# Interface changes in a nanobody designed against a Natrinema cupin

The target was the Cupin 2 conserved barrel domain protein from Natrinema.

Target sequence: MTEPLLRRGADLEYETVDAADGLEKAVLLNDDHGAPTFAIRRFVLEPGAEVPKHTNDVEHEQYVLAGEYTVGLEDEEYEVEAGDSLLIPAGTVHWYRNESDRPGAFICAVPNGDDEIELLE

Starting nanobody, numbered sequentially along the chain: QVQLAESGGGLVQPGGSLRLSCSASGGIDIIVYSGWYRQAPGKQRELVASIFEFSGVRTNYADSVKGRFTISRDNVEKRVYLEMNNLKPEDTAVYYCNAFDFAASYWGQGTQVTVSS

All structures and changes in binding were computational predictions, not laboratory measurements.

## 1. I30F+F52L+S55G+F102W

Binder I30 lay against target A10 and F52 against target E46, while S55 touched target E15 and hydrogen-bonded to E24. Binder F102 covered target Y14, R42, V44 and A105. Incorporating these changes was predicted to reduce affinity sharply. No reliable binding mode emerged to show which was responsible, and the starting design remained the baseline.

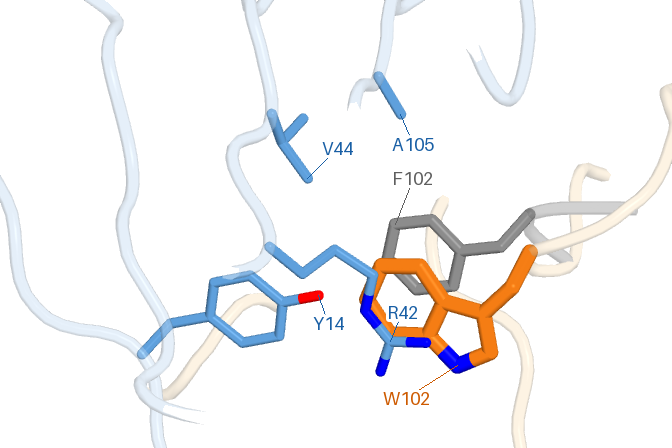
F102W overlaid on the baseline pose, with the old side chain gray, the new one orange and target Y14, R42, V44 and A105 blue. These views use one predicted model apiece and draw its polar contacts as dashes; the description keeps to bonds found in a majority of the models.

## 2. Y33W+F54N

In CDR1, Y33 rested on target P47 and P103 and hydrogen-bonded to the target D101 backbone. In CDR2, F54 contacted target Y14, E24 and V44. With both changes, predicted binding went up greatly, and this variant became the baseline.

The pose shifted. W33 kept both proline contacts without the hydrogen bond, while N54 left target V44 and hydrogen-bonded to T16 and E24. Binder V32 and F52 gained contact with target Y14, and binder L47 with target P47, while S55 and F102 lost contacts. A broad indole may suit the prolines, and an amide the polar T16 and E24, but neither change was tested alone.

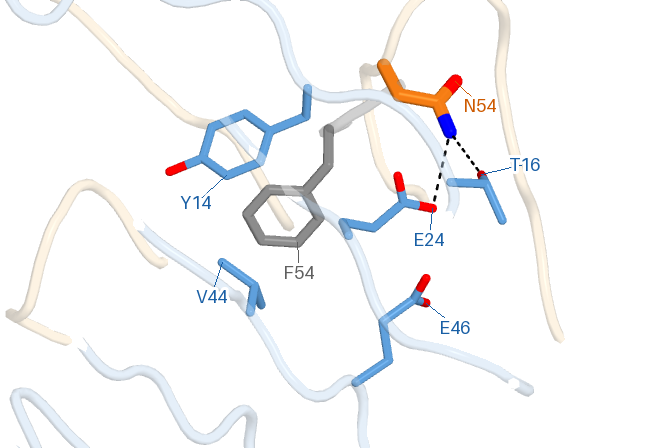
F54N beside target Y14, T16, E24, V44 and E46.

## 3. W33D+R58N

Binder W33 covered target P47 and P103, and R58 formed salt bridges with target D21 and E46. This pair was expected to make binding much weaker and was discarded. The complex could not be modelled reliably. Lost ring packing and a more negative binder facing acidic residues were both plausible causes.

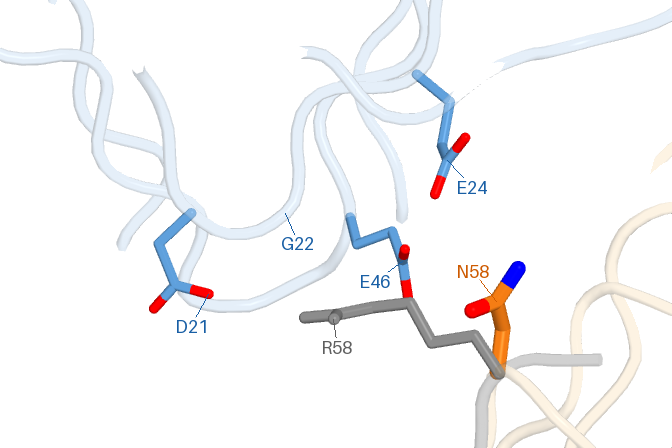
R58N overlaid on the baseline pose near target D21, E24 and E46.

## 4. A103G

In CDR3, A103 only grazed target R42, L65 and A66. The computed verdict was essentially no change, so alanine stayed. Glycine remained just as marginal, suggesting that the methyl group contributed little.

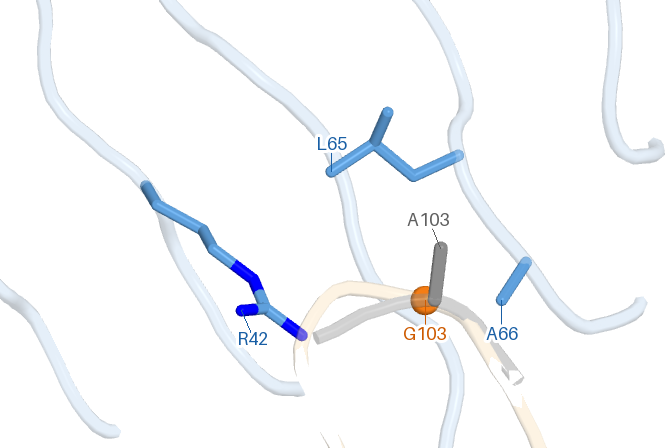
A103G near target R42, L65 and A66.

## 5. F100V

F100 in CDR3 sat on a nonpolar patch of target V44, A66, P103 and A105. The prediction classed this variant as strongly affinity-reducing, and it was dropped. Valine reached only target P103, probably being too short to span the patch.

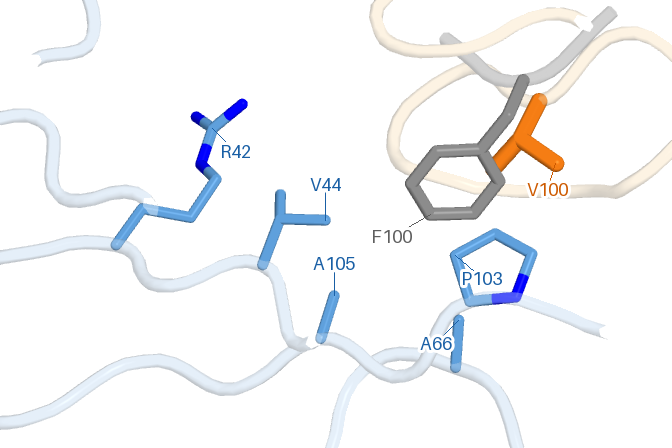
F100V facing target V44, A66, P103 and A105.

## 6. F52Y+N54A+F100A+F102S

Binder F52 contacted target Y14, E24, V44 and E46, and N54 hydrogen-bonded to target T16 and E24. Binder F100 filled the nonpolar patch, and F102 leaned on target R42. Predicted binding after these changes was far weaker, and the baseline stood. No dependable pose was found; losing the F100 ring may have sufficed, given variant 5.

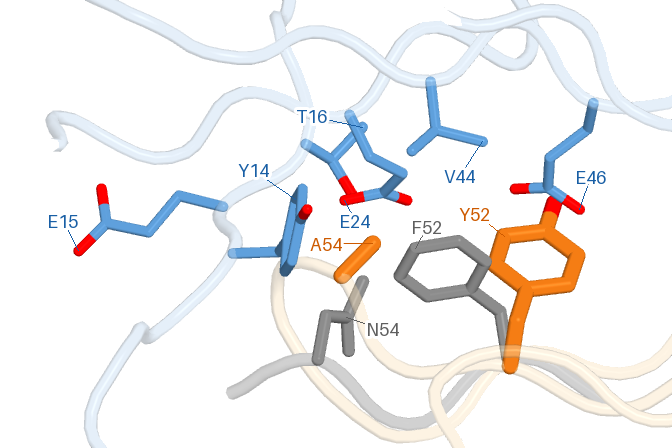
F52Y+N54A overlaid on the baseline pose near target Y14, T16, E24, V44 and E46.

## 7. I30V+F52V+D101I+A103V

Binder I30 touched target G9 and A10, F52 spanned target Y14, E24, V44 and E46, and A103 was peripheral. The binder's own D101 made a backbone hydrogen bond to target R42. Incorporating the set was predicted to reduce affinity, so it was not kept.

V30 met target A10 and Y14, and V103 met target L65, but V52 lost target Y14 and V44, and I101 made no lasting contact. Binder N54 and S55 also lost hydrogen bonds. These losses presumably outweighed the gains, though no single cause was isolated.

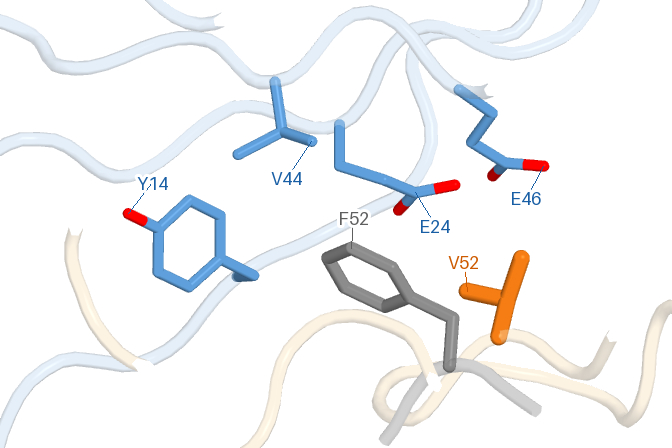
F52V beside target Y14, E24, V44 and E46.

## 8. F102T

Binder F102 lay against target R42 and made a backbone hydrogen bond to it. With threonine there, modelled binding went up, giving a new baseline. T102 still touched R42 but lacked the hydrogen bond. The ring appeared dispensable in this pose, although the contacts did not explain the gain.

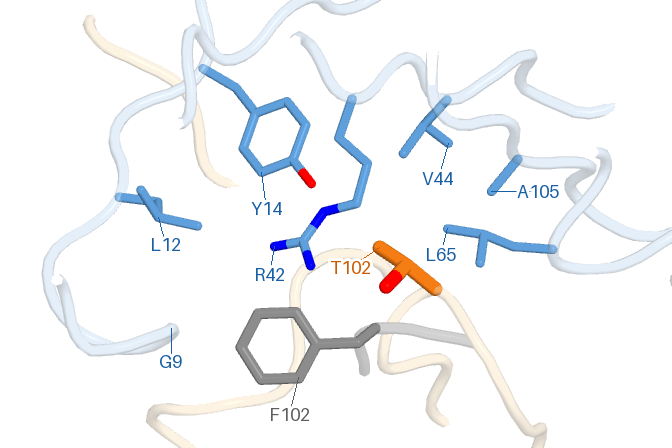
F102T near target Y14, R42, V44 and L65.

## 9. A103V

Binder A103 brushed target L65 and A66. Adding valine was expected to make binding little different, and the baseline was retained. Although binder T102 gained a hydrogen bond to target R42, V103 stayed at the fringe, probably burying little extra surface.

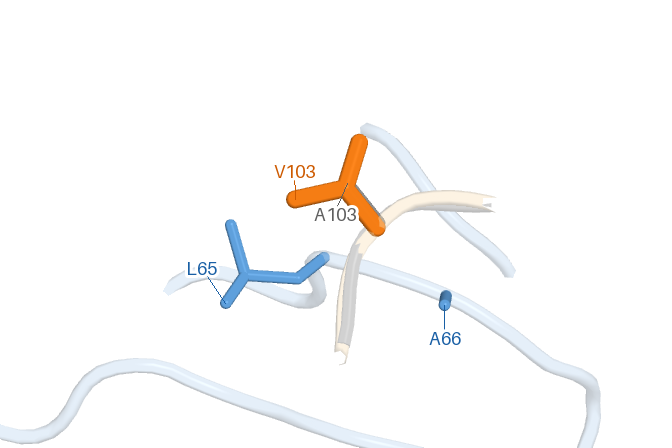
A103V beside target L65 and A66.

## 10. F52K+S55R+R58N+A103Y

Binder F52 covered target Y14, E24, V44 and E46, S55 shared a main-chain hydrogen bond with target Y14, and R58 paired with target D21 and E46. Binder A103 made only glancing contact. The computed verdict was severe impairment, and the variant was rejected. No trustworthy pose resulted. New positive charges apparently could not substitute for the original ring and salt bridges, despite the acidic surroundings.

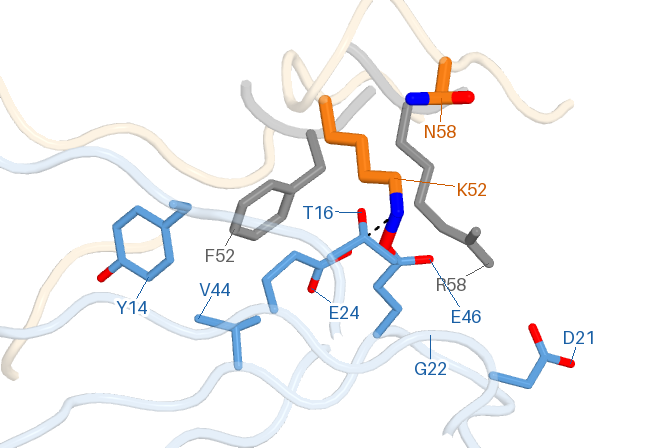
F52K+R58N near target Y14, D21, E24, V44 and E46.

## 11. S55W+F100L

Binder S55 bonded to the target Y14 backbone, and F100 rested on target A66, P103 and A105. The variant was classed as strongly affinity-reducing in the prediction and set aside. W55 touched target E13 instead, while L100 contacted target V44 and P103 but neither alanine. Either the lost hydrogen bond or poorer coverage by leucine could have been responsible.

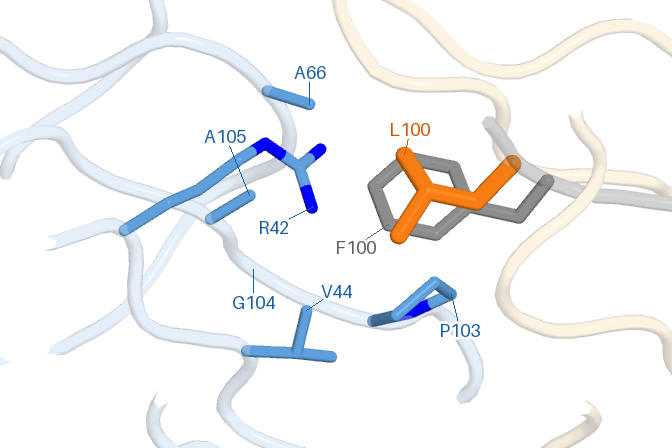
F100L facing target V44, A66, P103 and A105.

## 12. I30V+V57D+A103V+S105Y

In this baseline, binder I30, V57 and S105 had no persistent target contact, and A103 skimmed target L65 and A66. Predicted binding after the changes was stronger, and all were carried forward.

Y105 lay against target R102 and P103 and hydrogen-bonded to the backbones of target G67 and P103. V30 met target G9 and A10, D57 made no stable contact, and V103 remained marginal. The hydrogen bonds from binder N54 to target T16 and from S55 to target Y14 disappeared. Tyrosine, offering both a ring and a hydroxyl, was a likely contributor, but its effect was not isolated.

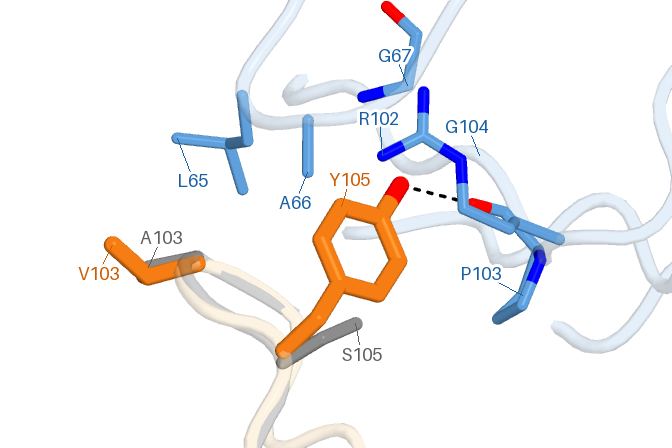
A103V+S105Y near target L65, A66, G67, R102 and P103.

## 13. N54T

Binder N54 now only grazed target Y14, T16 and E24. Incorporating threonine was predicted to leave affinity about the same, so asparagine stayed. T54 rested against target Y14, suggesting that either small polar residue fitted here.

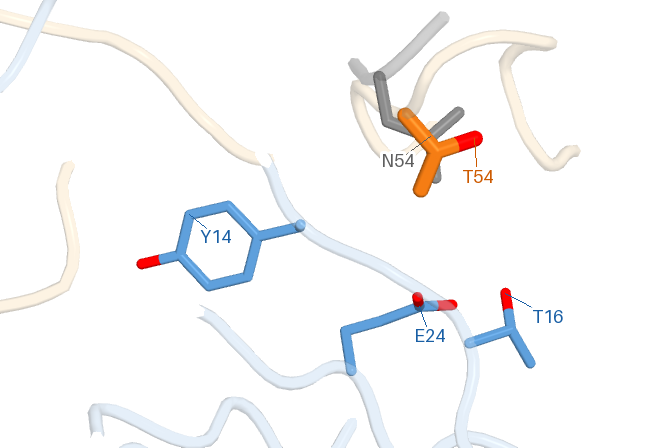
N54T beside target Y14, T16 and E24.

## 14. F52Y+R58D+F100Y+Y105I

Binder F52 covered the surface around target V44, and R58 paired with target D21 and E46. Binder F100 and Y105 both contacted target P103 and nearby residues. With these changes, predicted binding went down steeply, and the baseline held. The binder could not be placed reliably. Repulsion of D58 by the target's acids, hydroxyls on nonpolar surfaces and loss of the Y105 hydrogen bonds were all possible causes.

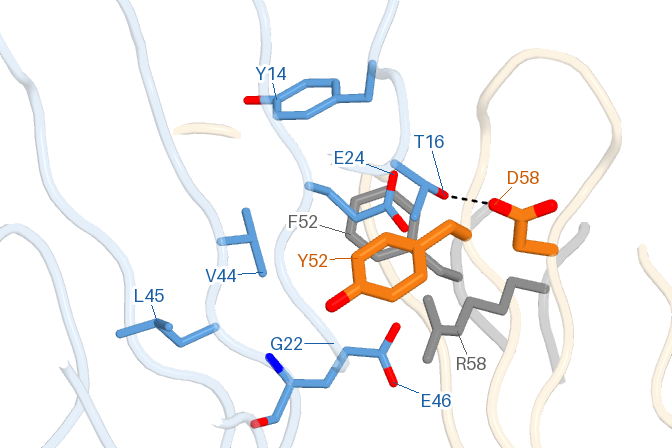
F52Y+R58D near target Y14, E24, V44 and E46.

## 15. D29E

D29 in CDR1 had no consistent contact with the target. Lengthening it was expected to make binding no different, and the change was not adopted. E29 scarcely reached target A10, consistent with a position outside the main interface.

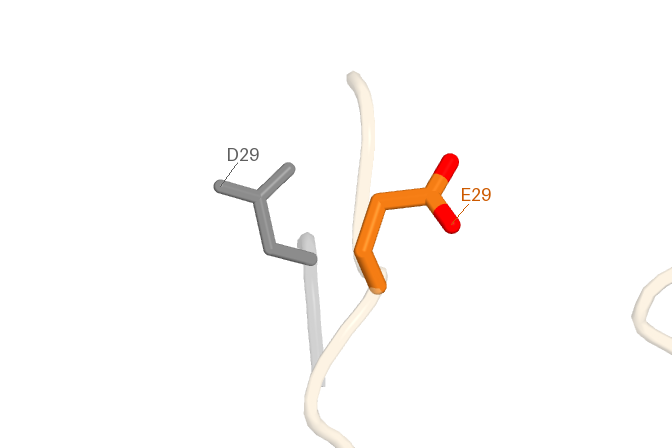
D29E, with no target residue close enough to be drawn.

## 16. F100D

Binder F100 covered target A66, P103 and A105. The computed verdict was a large impairment, so phenylalanine was retained. D100 merely brushed target R42, and binder Y105 lost its hydrogen bond to target G67. A short, charged side chain probably could not replace the nonpolar packing, even though binder N54 regained its bond to target T16.

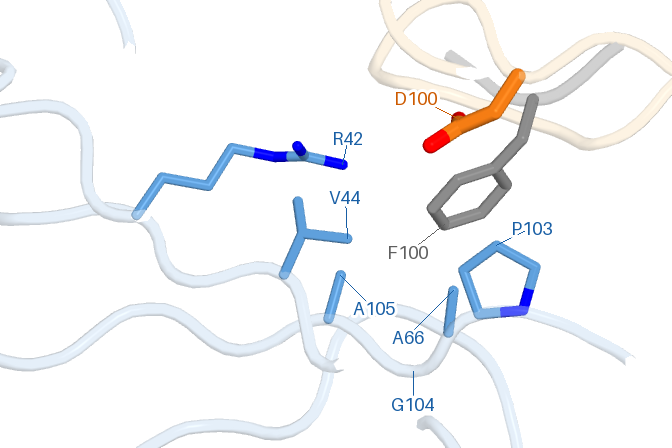
F100D facing target R42, A66, P103 and A105.

## Final design and target preferences

Variant 12 was best overall. It carried I30V+Y33W+F54N+V57D+F102T+A103V+S105Y and had a confidently modelled interface, with far better predicted binding than the start.

Final sequence: QVQLAESGGGLVQPGGSLRLSCSASGGIDVIVWSGWYRQAPGKQRELVASIFENSGDRTNYADSVKGRFTISRDNVEKRVYLEMNNLKPEDTAVYYCNAFDTVAYYWGQGTQVTVSS

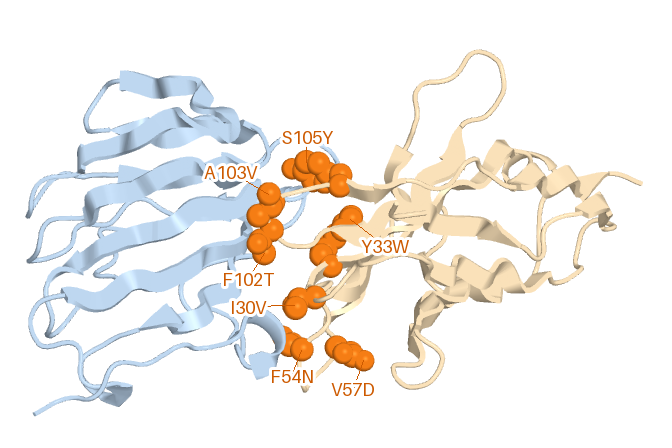
The final complex, with the target pale blue, the binder pale orange and side chains differing from the start as orange spheres.

The predictions favored aromatic binder residues over the target's prolines and small nonpolar side chains: F100 on target A66, P103 and A105; W33 on target P47 and P103; F52 on target Y14 and V44; and Y105 on target P103, with hydrogen bonds to the nearby backbone. Among these, only F100 was tested by single changes. Charge pairing completed the interface, with binder R58 meeting target D21 and E46, and framework R45 meeting target D101. Framework Y37 and N60, never varied, added hydrogen bonds.

At binder position 102, threonine was favored over phenylalanine. Position 54 accepted asparagine or threonine, and position 103 accepted glycine, alanine or valine. The predictions argued against small or charged residues at 100 and, less directly, against replacing F52 or R58, since every combination that did so fared worse.